# Tuning a minibinder against an HTH iclR-type domain protein

The target was an HTH iclR-type domain-containing protein from Pseudomonadota.

Target sequence: MLAQRTRTFLCQIARQARPITYQALAKALDLSPPNTIHQLTTALECLIEEDANAGHPLIATLVVSKGRGGLPARGFFDCARRVGRFDGSLSDPDGAFFYAAEFKLADTFWRRA

Starting binder sequence: SEENLTPEERKKAKMKISYGVMNFKVLLRAEKKKPSRKELEKMGKEKIKEIVEILGFEPYMEKKLKKKIKEVIKKQ

Structure prediction before any mutation:
Amino acid sequence: MLAQRTRTFLCQIARQARPITYQALAKALDLSPPNTIHQLTTALECLIEEDANAGHPLIATLVVSKGRGGLPARGFFDCARRVGRFDGSLSDPDGAFFYAAEFKLADTFWRRA
Amino acid sequence: SEENLTPEERKKAKMKISYGVMNFKVLLRAEKKKPSRKELEKMGKEKIKEIVEILGFEPYMEKKLKKKIKEVIKKQ
Repeated sequence: MLAQRTRTFLCQIARQARPITYQALAKALDLSPPNTIHQLTTALECLIEEDANAGHPLIATLVVSKGRGGLPARGFFDCARRVGRFDGSLSDPDGAFFYAAEFKLADTFWRRA
Repeated sequence: SEENLTPEERKKAKMKISYGVMNFKVLLRAEKKKPSRKELEKMGKEKIKEIVEILGFEPYMEKKLKKKIKEVIKKQ
């Protein structure tokens, strides 16, 4: 249920061509302590798996961490690797290139959904 | 041109091409049933167009992506 609410909200903001932070997203979804960010990251990983299975760009690229220079949390990259969407052999240790490319495709795709 | 690239530009070009190939493989993996040869070629052309437009490709990069996509299709 949280994953579906999260997808619905992220589809709405995709038209704004800008990311949202984990904290702002948790507030927008009215999530309650404790473990608010953990609840959200679990939902986002579900969305990553769904998008990968459907062959769609990862909508979770719209969600970024304030403390990582505007990149998603490490868990995003770990999950993307698990589902075969991120390949560390590309010499992209921080995932910055993968993120930038995937964000462009996801923004375009989910804006029209 | 390709011969005038800095090392950083060459690395970024390789990463763009590799991303395009990976993105196409993800598309193929998501198919519920095995596409025909004709369908594979159409999917490849559409994916190349999308990647080239969204990520910005020079002609030599597009040529390399096309070659690699053809190789992936042949292995299907």

All structures and outcomes here were computed rather than measured, so real binding may differ.

## Round 1: K11N and I54L

As a result of K11N and I54L, much of the predicted affinity was lost. In the starting binder, Lys11 on helix 1 rested against the target's Ser91, and Ile54 on helix 2 against its Lys104, Leu105 and Thr108. Shortening one side chain and rebranching the other left no reliably placed complex, so neither could be singled out.

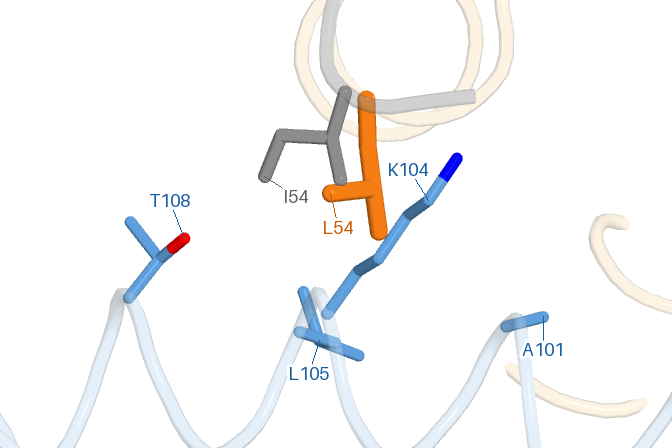
I54L beside target Lys104, Leu105 and Thr108, with the old side chain in gray, the new one in orange and target residues in blue. Dashes in these pictures mark polar contacts in a single prediction; only those that persist from model to model count as bonds in the text.

## Round 2: M15F and R29Y

The prediction for M15F and R29Y was a sharp drop in affinity. On binder helix 1, Met15 had lain against the target's Asp92 and Phe97, while Arg29 hydrogen-bonded to the backbone of target Val83. Rigid rings may have been poor substitutes for these flexible side chains, but the variant's position was too uncertain to tell.

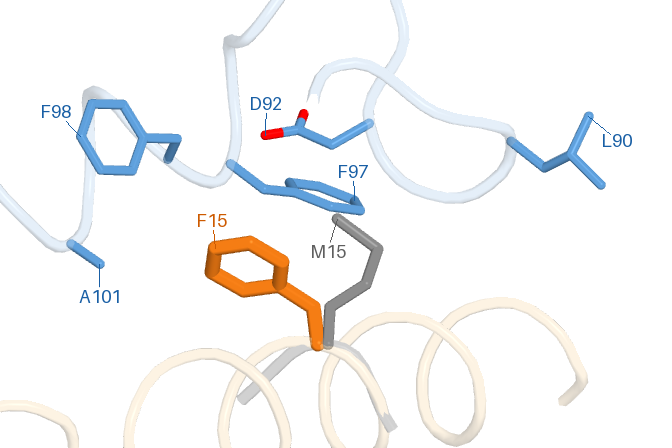
M15F near target Asp92, Phe97 and Phe98.

## Round 3: M15R and R29I

With M15R and R29I, the modelled complex seemed far more loosely bound, and no dependable arrangement emerged. Binder position 15 gained a charge where methionine had met the target's Phe97 ring, and isoleucine at 29 had no side-chain donor for the bond to target Val83. Either could have hurt.

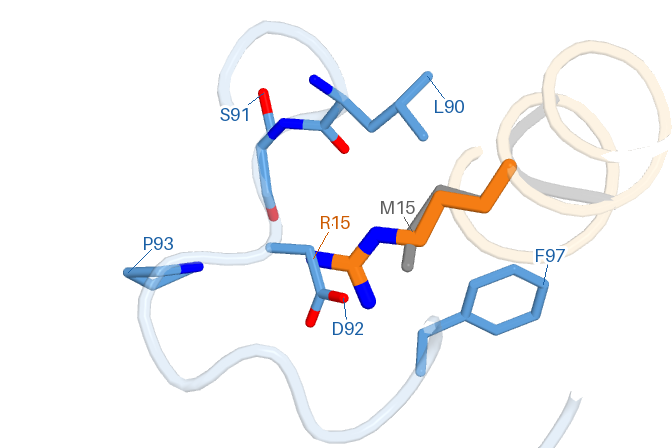
M15R overlaid on the earlier design's pose, near target Ser91, Asp92 and Phe97.

## Round 4: R29D and I51L

Versus the starting design, the R29D and I51L variant was predicted to be much the weaker binder. It could not be placed with confidence. Ile51 on binder helix 2 had only grazed target Leu105, so suspicion fell more on Asp29, which is short, negative and unable to donate arginine's hydrogen bond to a backbone carbonyl.

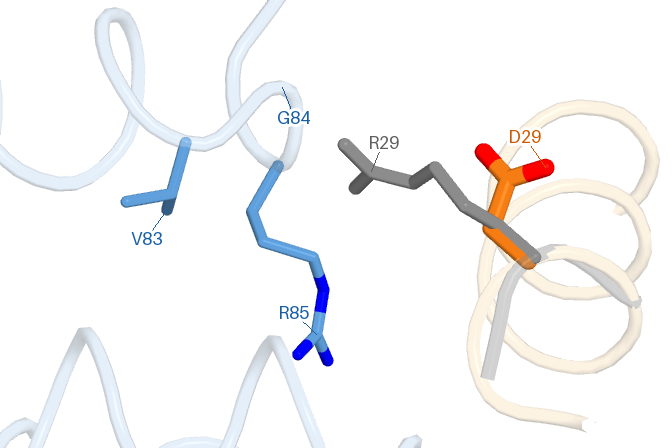
R29D overlaid on the earlier design's pose, near target Val83, Gly84 and Arg85.

## Round 5: M22T and L55W

The M22T and L55W variant, also built from the starting design, was computed to bind far more weakly. The binder's Met22 had brushed target Gly84 and Arg85, while its Leu55 sat against Ala101 and Leu105 on a target helix. Tryptophan may have been too bulky there, though there was no trustworthy complex to check.

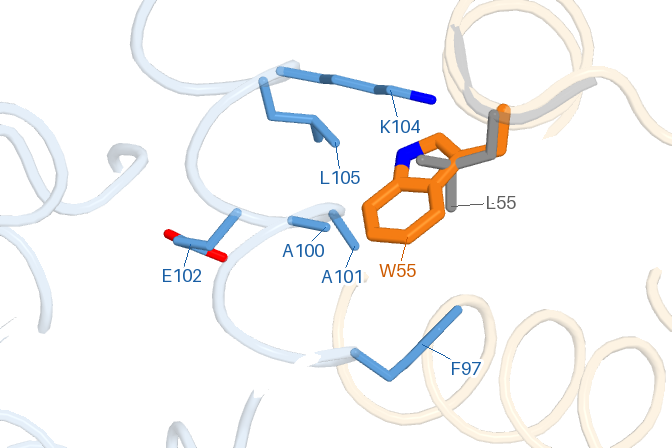
L55W overlaid on the earlier design's pose, near target Ala101, Lys104 and Leu105.

## Round 6: E31Q and I54N

Swapping in E31Q and I54N gave a much stronger predicted binder, and both mutations were carried forward. Position 31, in a binder loop, had no lasting target contact before or after. Asn54 stayed against target Leu105 and hydrogen-bonded to Thr108, which isoleucine had simply leaned on. The binder's Met22, Glu50 and Leu55 also picked up packing against target Asp87, Leu105 and Lys104, respectively.

An amide is a natural partner for threonine's hydroxyl, making Asn54 a plausible explanation, but a contribution from Gln31 could not be excluded.

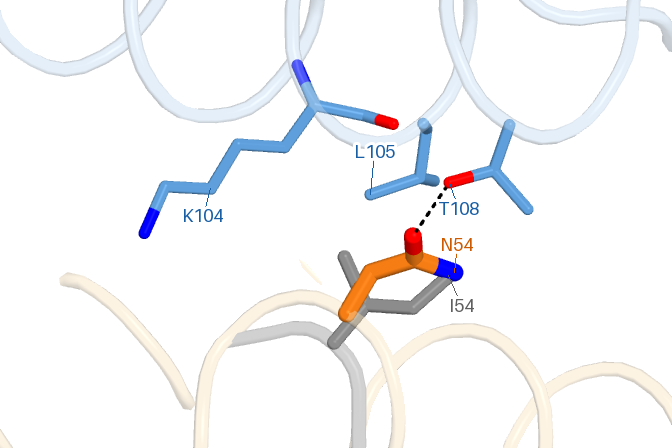
I54N beside target Lys104, Leu105 and Thr108.

## Round 7: A30S and L55F

As a result of A30S and L55F, predicted affinity fell far below that of the round 6 design, and the binding geometry became uncertain. The binder's Ala30 had touched target Asn53, and its Leu55 had nestled among target Ala101, Lys104 and Leu105. As in round 5, an aromatic ring at 55 may have crowded a spot that suited leucine.

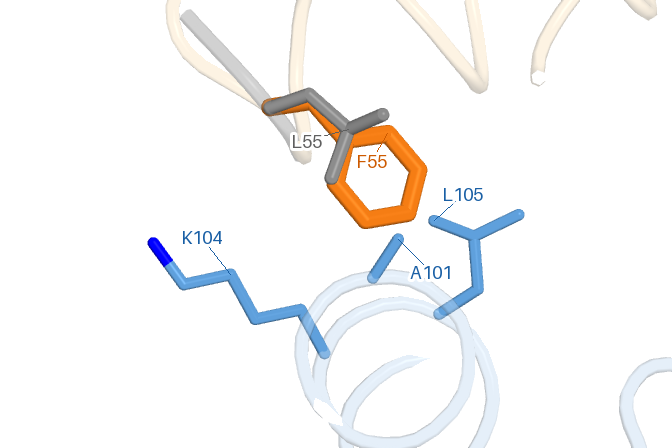
L55F overlaid on the earlier design's pose, near target Ala101, Lys104 and Leu105.

## Round 8: R29T and I51W

R29T and I51W were predicted to be strongly affinity-reducing. In the best design so far, binder Arg29 hydrogen-bonded to the backbone of target Gly84, and binder Ile51 hardly reached target Leu105. Threonine was probably too short to keep that bond, and tryptophan added considerable bulk, but no credible complex was available to separate these effects.

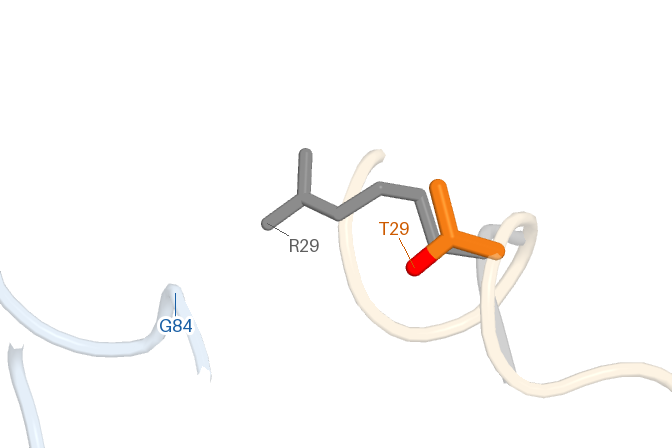
R29T overlaid on the earlier design's pose, near target Gly84.

## Round 9: N23R, V26S and A30S

With N23R, V26S and A30S, the modelled complex seemed more tightly bound, and all three helix 1 mutations were kept. Binder Asn23 had only skimmed the target. The longer Arg23 hydrogen-bonded to the backbone of target Gly55 and lay against Pro57 and Arg85, despite the latter's matching positive charge.

Binder Ser26 gave up most of valine's contact with target Arg85, while Ser30 touched target Ala54 as well as Asn53. The binder's Met22 moved from target Asp87 to Arg85, and its Met15 left target Asp92.

Arginine's reach to a target loop may have driven the gain, although it was not tested alone. The acceptance of Ser30 also pointed toward L55F as the trouble in round 7.

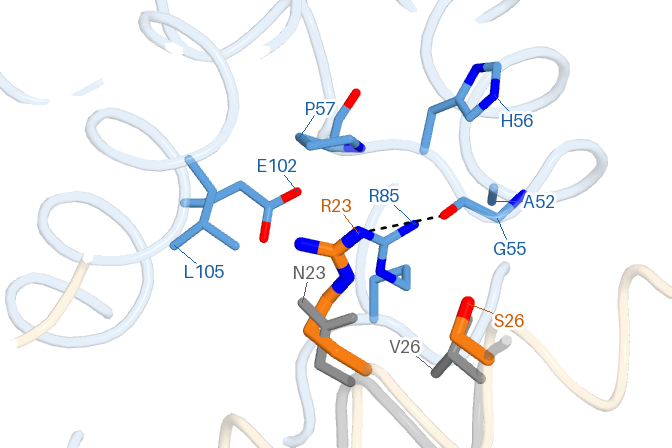
N23R and V26S among target Ala52, Gly55, Pro57 and Arg85.

## Round 10: R23K and E50D

Versus the round 9 design, the R23K and E50D variant was expected to bind far more weakly. Binder Lys23 formed a salt bridge with target Glu102 but lost the Gly55 bond and the packing on Pro57 and Arg85, while staying near Arg85's charge. On binder helix 2, the shorter Asp50 scarcely reached target Leu105.

Binder Ser26 gained a hydrogen bond to target Arg85, and Ser30 lost target Ala54. Keeping both charges was evidently not enough, perhaps because lysine lacks arginine's broad, flat hydrogen-bonding group.

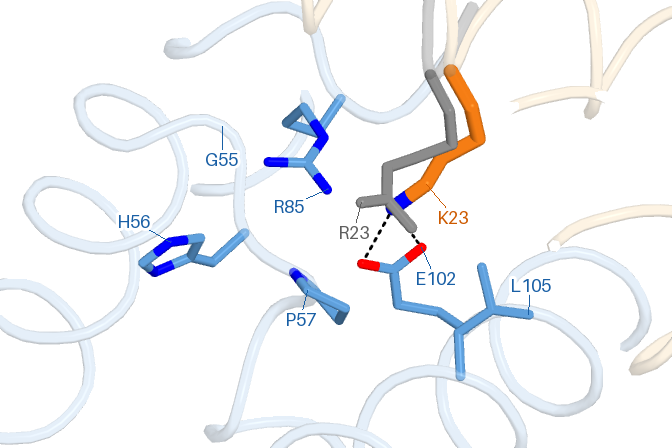
R23K among target Gly55, Pro57, Arg85 and Glu102.

## Round 11: Y19F and S26E

The Y19F and S26E variant, built from the best design so far, was a far weaker binder in the prediction. Tyr19 on binder helix 1 had sat among target Phe98, Ala101, Glu102 and Leu105, hydrogen-bonding to Glu102. Phenylalanine lacks the necessary hydroxyl, and Glu26 added size and charge where serine had lightly touched target Ala52 and Arg85. With no reliable placement, the cause stayed open.

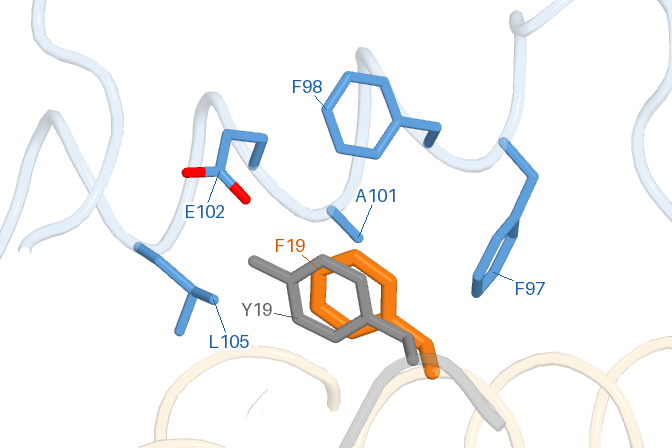
Y19F beside target Phe98, Ala101, Glu102 and Leu105.

## Round 12: M15F and E50D

Swapping in M15F and E50D left predicted binding about the same, and neither mutation was kept. Binder Phe15 met target Phe97 and Phe98, where methionine had met Ser91 and Phe97. Asp50 again had little contact with target Leu105. The binder's Lys11 replaced its Lys16 against target Phe97, and its Arg23 added a salt bridge to target Glu102.

Unless the two mutations offset each other, both were tolerable, which cast suspicion on R29Y in round 2 and R23K in round 10.

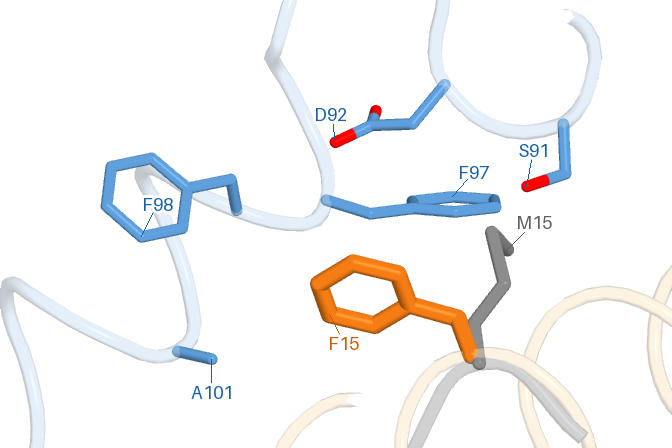
M15F beside target Ser91, Phe97 and Phe98.

## Round 13: M22R, R23S and S26I

As a result of M22R, R23S and S26I, predicted affinity dropped steeply. Binder Arg22 made a salt bridge with target Asp87 and a hydrogen bond to the Gly84 backbone, and Ile26 settled against target Arg85. However, the binder's small Ser23 held no steady contact, and its Arg29 lost its own bond to Gly84. The new interactions apparently could not replace those of the two existing arginines.

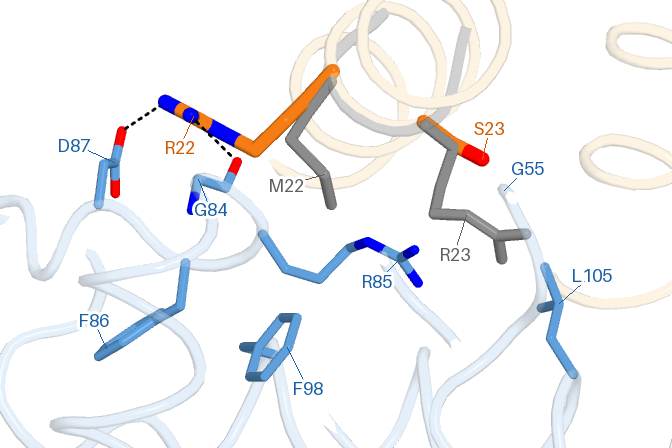
M22R and R23S among target Gly55, Gly84, Arg85 and Asp87.

## Round 14: M15R, Y19F and E50F

The computed effect of M15R, Y19F and E50F was a large loss of affinity. Binder Arg15 kept target Phe97 but not Ser91, and Phe50 spread across target Pro57, Leu105 and Phe109. Phe19 stayed in tyrosine's place without the hydrogen bond to target Glu102.

Binder Arg23 now paired with Glu102 and let go of target Gly55 and its packing on Arg85. Extra hydrophobic contact did not seem to make up for the missing hydrogen bonds.

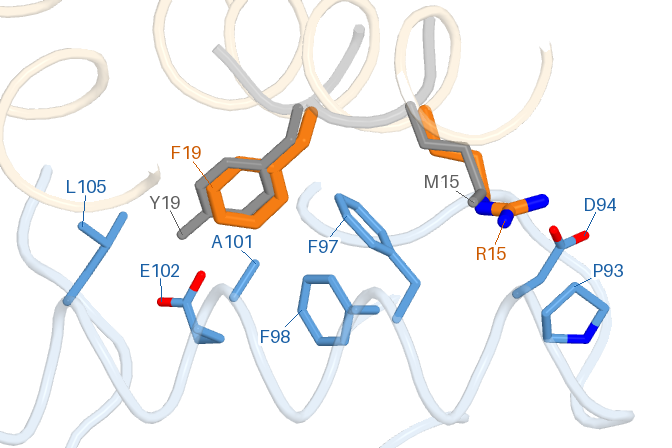
Y19F and M15R near target Phe97, Phe98, Glu102 and Leu105.

## Round 15: R23W and E50I

With R23W and E50I, the predicted complex seemed much looser. Binder Trp23 covered target His56, Pro57, Arg85 and Leu105 and hydrogen-bonded to Glu102, but the Gly55 bond was gone. Ile50 made only glancing contact with target Leu105.

Farther along helix 1, the binder's Lys11 and Met15 lost target Ser91, and its Ser30 lost target Ala54, though other packing appeared. The large ring may have fitted locally at the expense of how the whole helix sat.

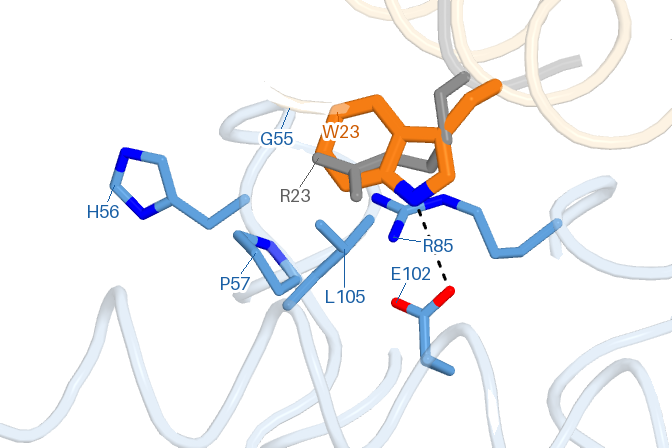
R23W among target His56, Pro57, Arg85, Glu102 and Leu105.

## Round 16: Y19F, I51L and N54M

Versus the best design so far, the Y19F, I51L and N54M variant was predicted to be the weaker binder. Leu51, like isoleucine, only grazed target Leu105. Binder Met54 lay along target Lys104, Leu105 and Thr108 and bonded to Lys104 through its own backbone, but gave up the hydrogen bond to Thr108.

Binder Phe19 lost target Glu102, and Arg23 again paired with that glutamate, leaving target Gly55, Pro57 and Arg85. Together with round 14, this suggested that tyrosine's hydroxyl helped keep Arg23 directed toward Gly55.

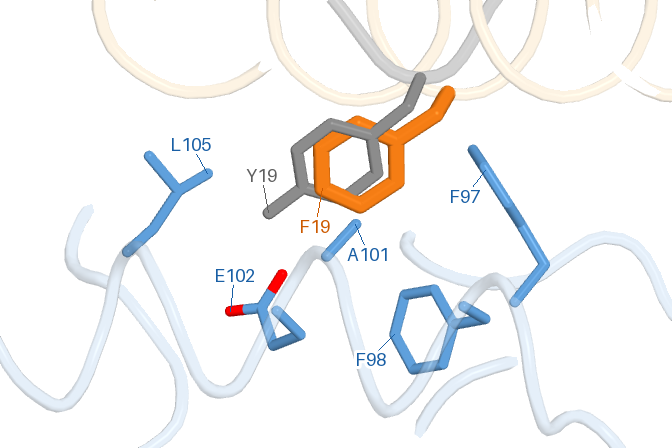
Y19F near target Phe97, Phe98, Ala101, Glu102 and Leu105.

## Round 17: M22R, R23K and N54T

Built from the best design so far, the M22R, R23K and N54T variant was computed to bind far more weakly, with no convincing position on the target. It replaced the binder side chains that had packed on target Arg85 and Phe98 (Met22), bonded to target Gly55 (Arg23) and bonded to target Thr108 (Asn54). Lys23 was already suspect, but any of the three could have contributed.

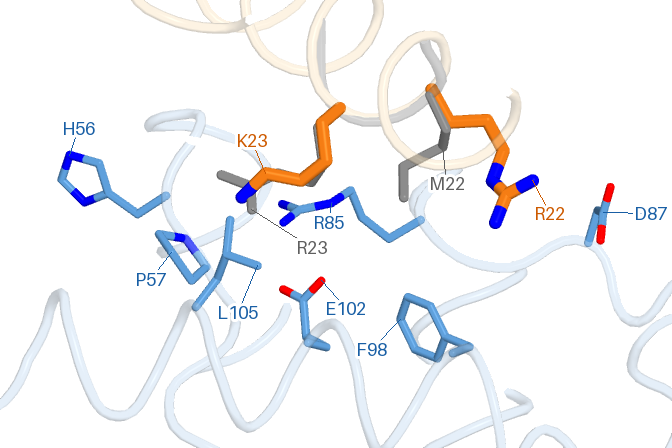
R23K and M22R overlaid on the earlier design's pose, near target Pro57, Arg85, Asp87 and Phe98.

## The best design

The round 9 design was the best overall. It carried N23R, V26S, A30S, E31Q and I54N, had a confidently modelled interface, and was predicted to bind far better than the start.

Final binder sequence: SEENLTPEERKKAKMKISYGVMRFKSLLRSQKKKPSRKELEKMGKEKIKEIVENLGFEPYMEKKLKKKIKEVIKKQ

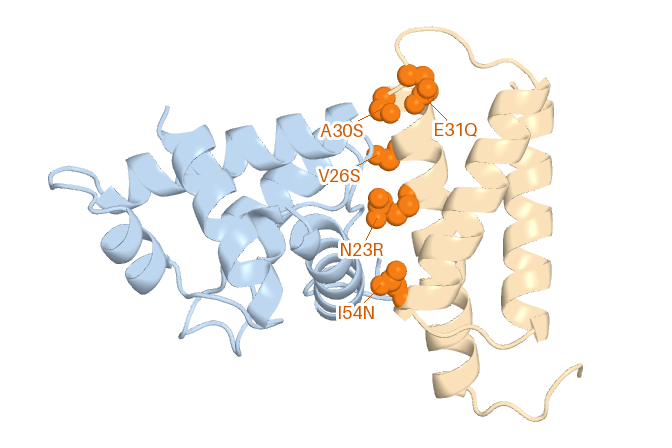
The final complex, with the target in pale blue, the binder in pale orange and side chains that differ from the start as orange spheres.

## What this target wants from a binder

The predictions favored hydrophobic packing on the target's Phe97, Phe98, Ala101 and Leu105, combined with well-placed hydrogen bonds. Because mutations always came in groups, the preferences at individual positions are inferences.

On binder helix 1, they favored tyrosine at 19, whose ring packed on that surface while its hydroxyl bonded to target Glu102. Arginines at 23 and 29 supplied long donors for the target's backbone at Gly55 and Gly84. Position 15 accepted methionine or phenylalanine against target Phe97, methionine at 22 spanned target Arg85 and Phe98, and small serines fitted at 26 and 30.

On binder helix 2, they favored asparagine at 54 to meet target Thr108, and leucine at 55 against target Ala101 and Leu105. Binder Glu50 added packing that seemed less essential.

The predictions argued against replacing either arginine, removing the hydroxyl at 19 or putting an aromatic ring at 55. Variants that gained salt bridges or broader packing while giving up the backbone bond to target Gly55 were consistently predicted to bind more weakly.